A phenylalanine on a loop of the YokE-like PH domain-containing protein from Actinocatenispora was the most distinctive residue of this binding site, which also took in hydrophobic strand residues and several arginines. The binder was an 87-residue helical minibinder. All structures and outcomes described here were computed, and none was tested experimentally.

Target sequence: MDTFSLSLLPAAADAGLDTLTVSRHVPVFRRDVGRHDTTLAVAQCVDPNRFINAGLVLLLTRRRLVVTRQSRLFDRVRPLISADLTELAEIDWTPRDRIGLLDLRFAVDGDRHHLWVRAPHRQQLGHLVSVFGRTFAAGTDELAARRHAPGRNIPRQR

Starting binder: DFDNFILALLGYADQSNDEELEELFERLLDIYRSVENGRRVDLARAYRVARRVIERLHRRGVIDEEQFEEAMDTLARYLREEAERRQ

Computed backbone of the complex, before any changes:
Amino acid sequence: MDTFSLSLLPAAADAGLDTLTVSRHVPVFRRDVGRHDTTLAVAQCVDPNRFINAGLVLLLTRRRLVVTRQSRLFDRVRPLISADLTELAEIDWTPRDRIGLLDLRFAVDGDRHHLWVRAPHRQQLGHLVSVFGRTFAAGTDELAARRHAPGRNIPRQR
Amino acid sequence: DFDNFILALLGYADQSNDEELEELFERLLDIYRSVENGRRVDLARAYRVARRVIERLHRRGVIDEEQFEEAMDTLARYLREEAERRQ
């Protein structure tokens, strides 16, 4: 099992994604992510501009952001957004603790996107905030590399 | 799907500075948490609370007429489907 799959499965479990949802979206993710890429977060999403939402799933890896949608006609999952992290512009994330969502905005090739990323637990919302903060608020390569040093994980609580 | 719909309503209501929406928000949040935890939800209560939220959002201009009609149709459809599923 490759690094992507090994890192995806625990992330999906922590995000409350059921096995069926994962099995439907993973093959589409694999078209866009390398086998050596590492999953940082995966979560269900809602498009705030529609009251009918088909299963949107966001995947954030060390290299890519992918959003997939299951078609309303069943069993077809398509990439809605697929970008290298360096292609993202104007990224902004704001936790909304009362609801348990991350209010996420960004641009790809001049197209603006707005998603509400679901967090079923307070711990998952904190994880999303931390991952987006480490990925996008830090400088580019050297700061990100320093954060991924093995065995240097410091507990967030005492 | 129904939980995603309720989440959308919560998202709009949370952005409002309306006292009536704040009271309704707490009721709707309780429904959302019940759905999220797999608990059985009182469908009549869910309908009343969600309908009042949608109506207030429209009255306050947070959603337009087209969005209001879509939300009301969606609410009716989801609750009909859930009631049938329980039989």

In the starting model, binder helix 1 lay across target V46, F51, I99 and L101, with polar contacts to R96, R98 and R118. Helix 2 faced the target's R98 and I99 loop, and helix 4 met the loop phenylalanine, F51. Each binder mutation was compared with the parent sequence, the best design up to that point.

## Round 1: L10->F

The mutation L10->F in helix 1 greatly reduced predicted binding. The leucine had rested against target I99, whereas the mutant could not be placed on the target with confidence. The ring may have been too large for this spot, but there were no reliable new contacts to confirm that.

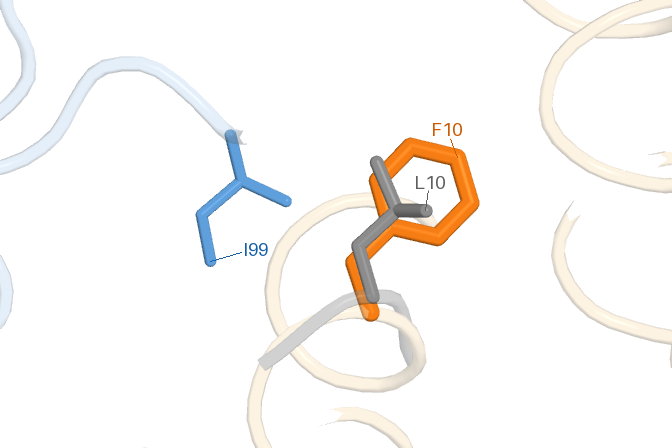
L10->F beside target I99, with the old side chain in gray, the new one in orange and the target in blue. Each close-up shows one of several predicted models, with close polar atoms joined by dashes; the text counts only contacts that most of the models share.

## Round 2: D3->E

With D3->E, near the start of helix 1, predicted binding was essentially unchanged. Both acids formed a salt bridge with target R118. The longer glutamate also lay against the arginine, to no evident benefit.

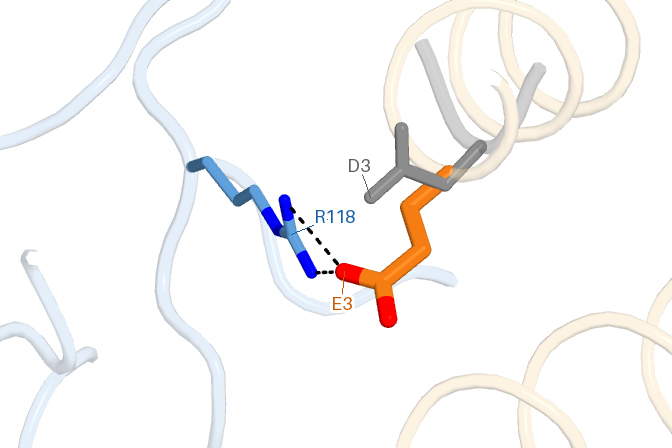
D3->E with target R118.

## Round 3: Q15->E

Q15->E in helix 1 ranked about level with the parent sequence. Glutamate kept the glutamine's contact with target R96 and added a salt bridge, but it also sat near the negative charge of target D103. Attraction and repulsion may have cancelled.

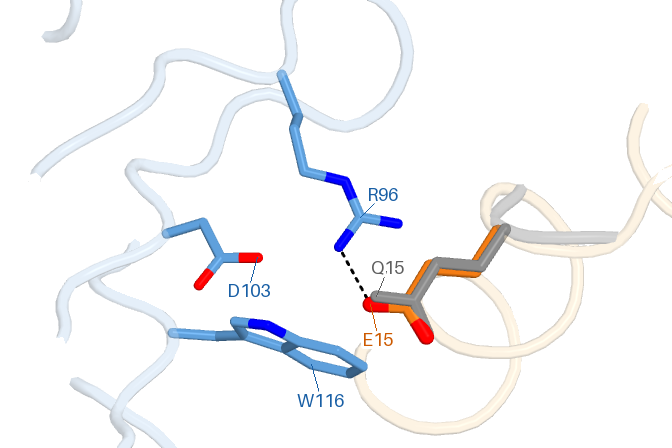
Q15->E among target R96, D103 and W116.

## Round 4: A8->V

A8->V in helix 1 improved predicted binding and was carried forward. Alanine had reached only target F51, while valine touched both F51 and V46, and binder T74 also came against F51. The additional methyl groups probably filled space between hydrophobic residues of the target's loop and strand.

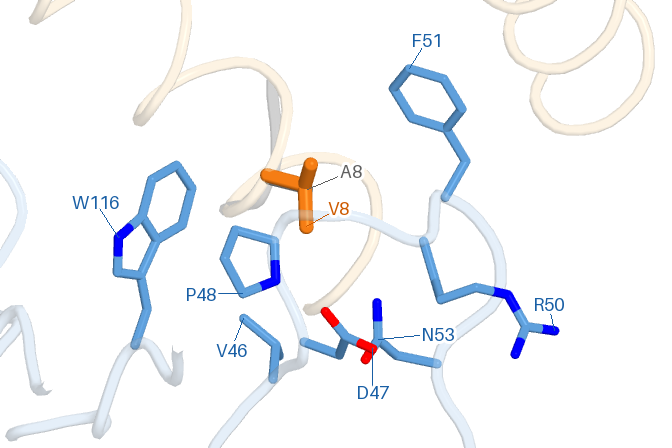
A8->V with target residues including V46, F51 and W116.

## Round 5: L7->F

Next door, L7->F ranked better and joined V8 in the parent sequence. The ring retained the leucine's contacts with target V46, L101 and R118 and extended to W116. Binder Y12, D14 and Y32 also gained packing against target W116, R96 and R118, respectively. A broad aromatic side chain seemed to cover this strand surface more fully.

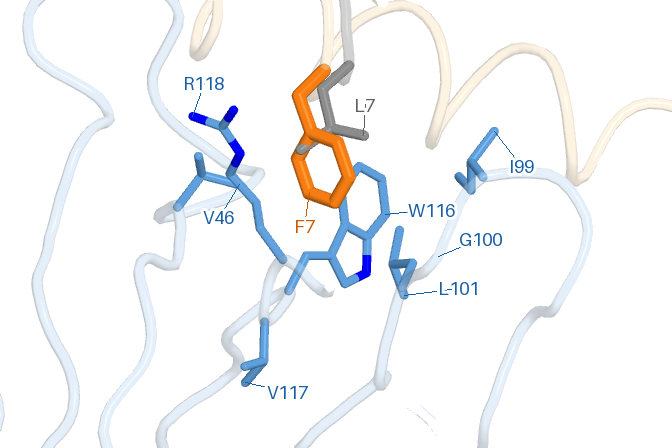
L7->F with target residues including V46, L101, W116 and R118.

## Round 6: L9->Y

Predicted binding was reduced by L9->Y in helix 1. Tyrosine met target F51 as leucine had, but the surroundings shifted: binder F5 and E70 lost their contacts with F51, while binder Q67 gained one. The larger, more polar side chain may have disturbed the fit around that ring, though no single lost contact could be blamed.

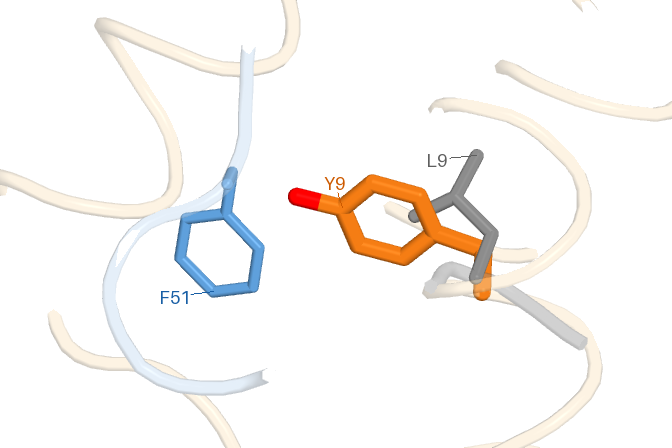
L9->Y next to target F51.

## Round 7: R77->E

Reversing a charge in helix 4 with R77->E left predicted binding about the same. The arginine's packing against target I52 gave way to a salt bridge from glutamate to target R72, and binder Q67 picked up contact with target F51. It looked like an even trade.

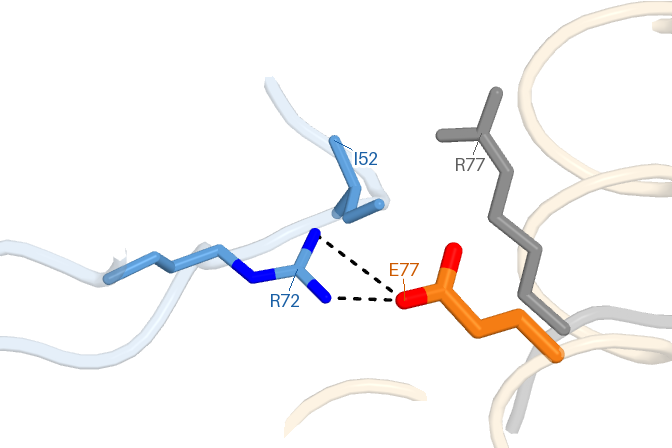
R77->E with target I52 and R72.

## Round 8: E81->R

The opposite reversal one turn along, E81->R, made little difference to the ranking. Glutamate had paired with target R72, whereas arginine found no lasting partner on the target. That salt bridge apparently contributed little.

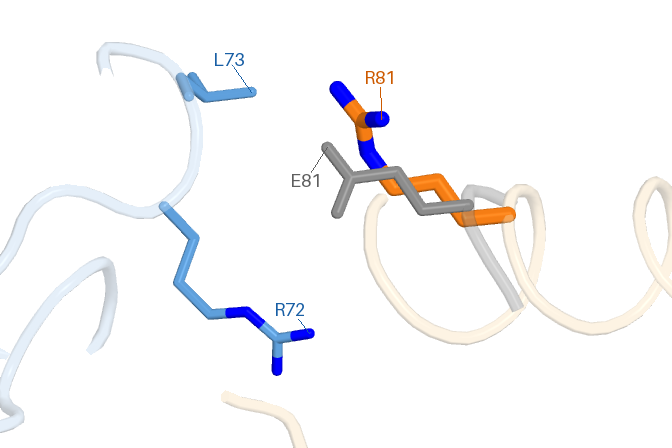
E81->R near target R72 and L73.

## Round 9: D14->F

D14->F in helix 1 ranked worse than the parent sequence. Phenylalanine still touched target R96 and I99 but could not make the aspartate's salt bridges to R96 and R98. Target R96 also lost its hydrogen bond to the backbone of binder G11 and its contact with binder Q15. A bulky, nonpolar ring may have been a poor match for this charged patch.

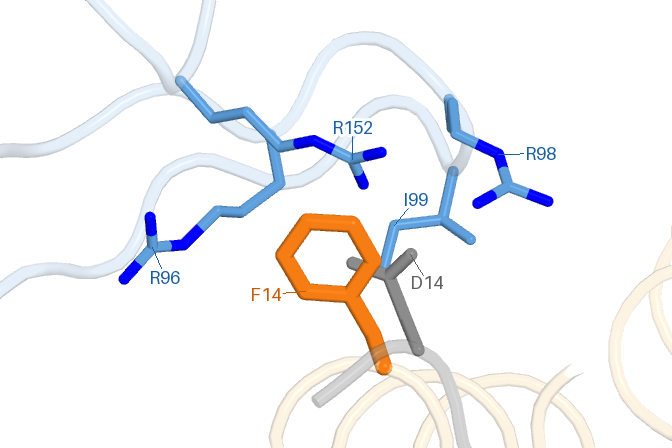
D14->F with target R96, R98, I99 and R152.

## Round 10: Q67->A

Predicted binding was effectively unchanged after Q67->A in helix 4. Glutamine had only grazed target F51, and alanine did likewise, so there was probably little to lose by trimming it.

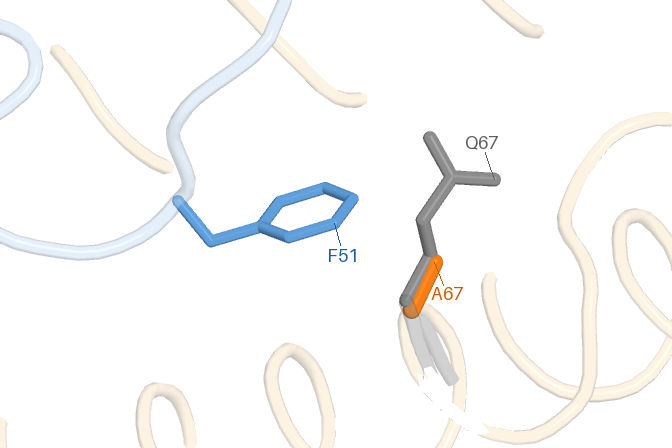
Q67->A beside target F51.

## Round 11: E22->D

E22->D in helix 2 ranked alongside the parent sequence. The shorter acid still formed the salt bridge to target R98, suggesting that either length would serve. Nearby, binder D14 exchanged packing against target I99 for packing against R98.

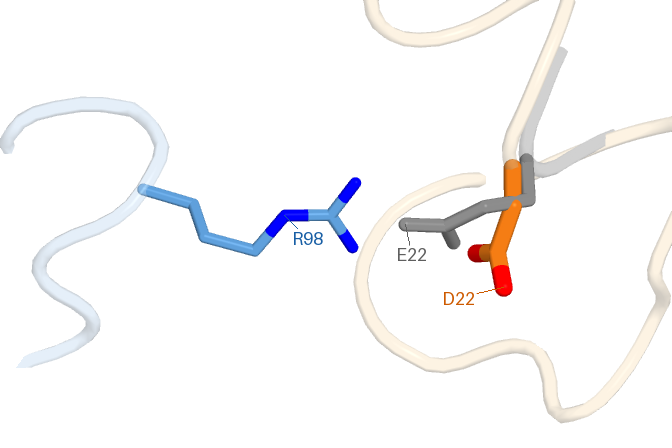
E22->D with target R98.

## Round 12: L29->R

Also in helix 2, L29->R had no clear effect on predicted binding. Leucine had made only glancing contact with target R98 and I99. Arginine hydrogen-bonded to the R98 backbone but brought two positive charges close together, and binder E26 lost its salt bridge to R98. These costs plausibly offset the new bond.

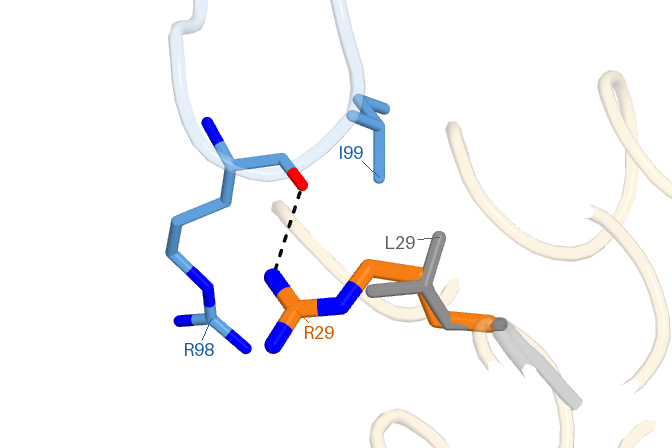
L29->R near target R98 and I99.

## Round 13: E70->S

The ranking held roughly steady with E70->S in helix 4. Glutamate had lain against target F51 and hydrogen-bonded to its backbone, while serine scarcely reached it. Binder Y78 gained contact with target I52, so either that compensated or the glutamate's contacts were dispensable.

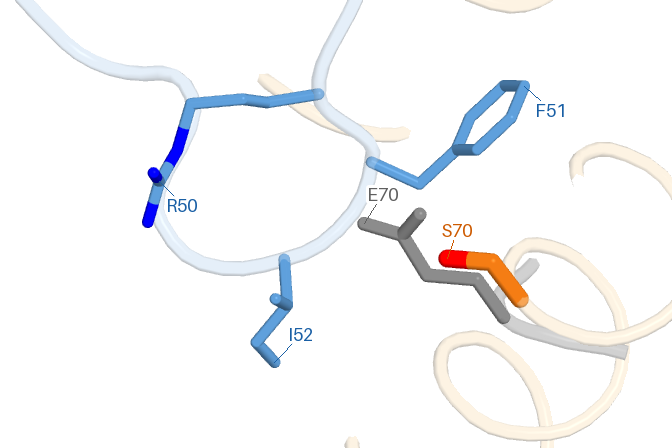
E70->S with target R50, F51 and I52.

## Round 14: Q67->I

Q67->I reduced predicted binding. Isoleucine made fuller contact with target F51 than glutamine had, but further along helix 4, R77 left target I52 and binder Y78 lost its hydrogen bond to the backbone of target N53. Since alanine had been tolerated here, the branched side chain may have nudged the helix out of position.

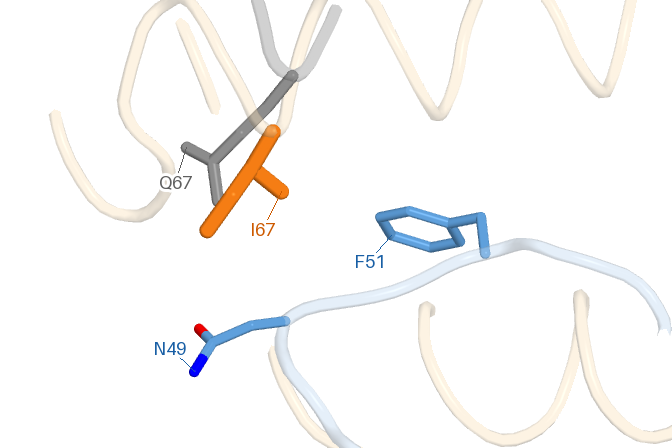
Q67->I beside target N49 and F51.

## Round 15: D14->Q

D14->Q left predicted binding largely unchanged. Like phenylalanine in round 9, glutamine stayed against target R96 and I99 without the salt bridges, and binder G11 and Q15 again lost their contacts with R96. Those shared losses therefore could not by themselves explain the earlier result, which more likely reflected the ring's bulk or nonpolar character.

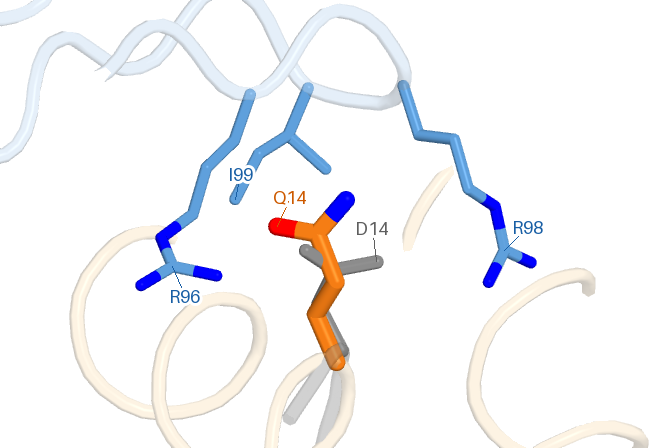
D14->Q with target R96, R98 and I99.

## The final design and what the target favored

The best design carried A8->V + L7->F. It ranked far better than the starting binder, and its interface was predicted with confidence.

Final binder: DFDNFIFVLLGYADQSNDEELEELFERLLDIYRSVENGRRVDLARAYRVARRVIERLHRRGVIDEEQFEEAMDTLARYLREEAERRQ

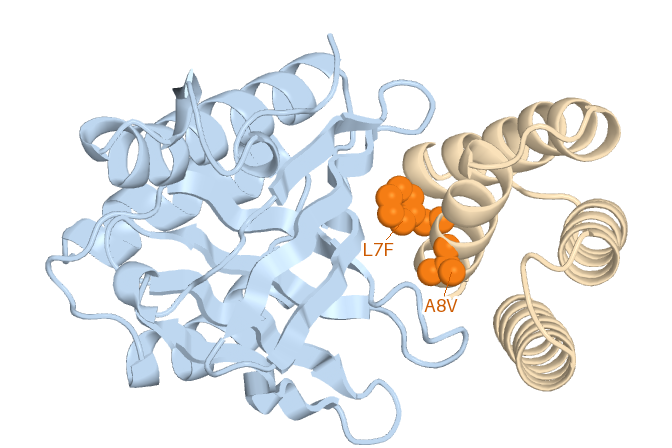
The whole final complex, with the target in pale blue, the binder in pale orange and the side chains from A8->V + L7->F as orange spheres.

The predictions favored an interface built on the hydrophobic residues of binder helix 1: an aromatic ring at position 7 over target V46, L101 and W116, and valine at position 8 bridging target V46 and F51. Bigger was not always better, since leucine was preferred to tyrosine at binder position 9 and strongly preferred to phenylalanine at 10.

Around that core, binder D3, D14, E22 and E26 paired with target arginines, but polar substitutions tried around the rim neither improved nor reduced predicted binding appreciably. The models favored keeping binder position 14 polar and position 67 small or flexible, avoiding phenylalanine at the former and isoleucine at the latter.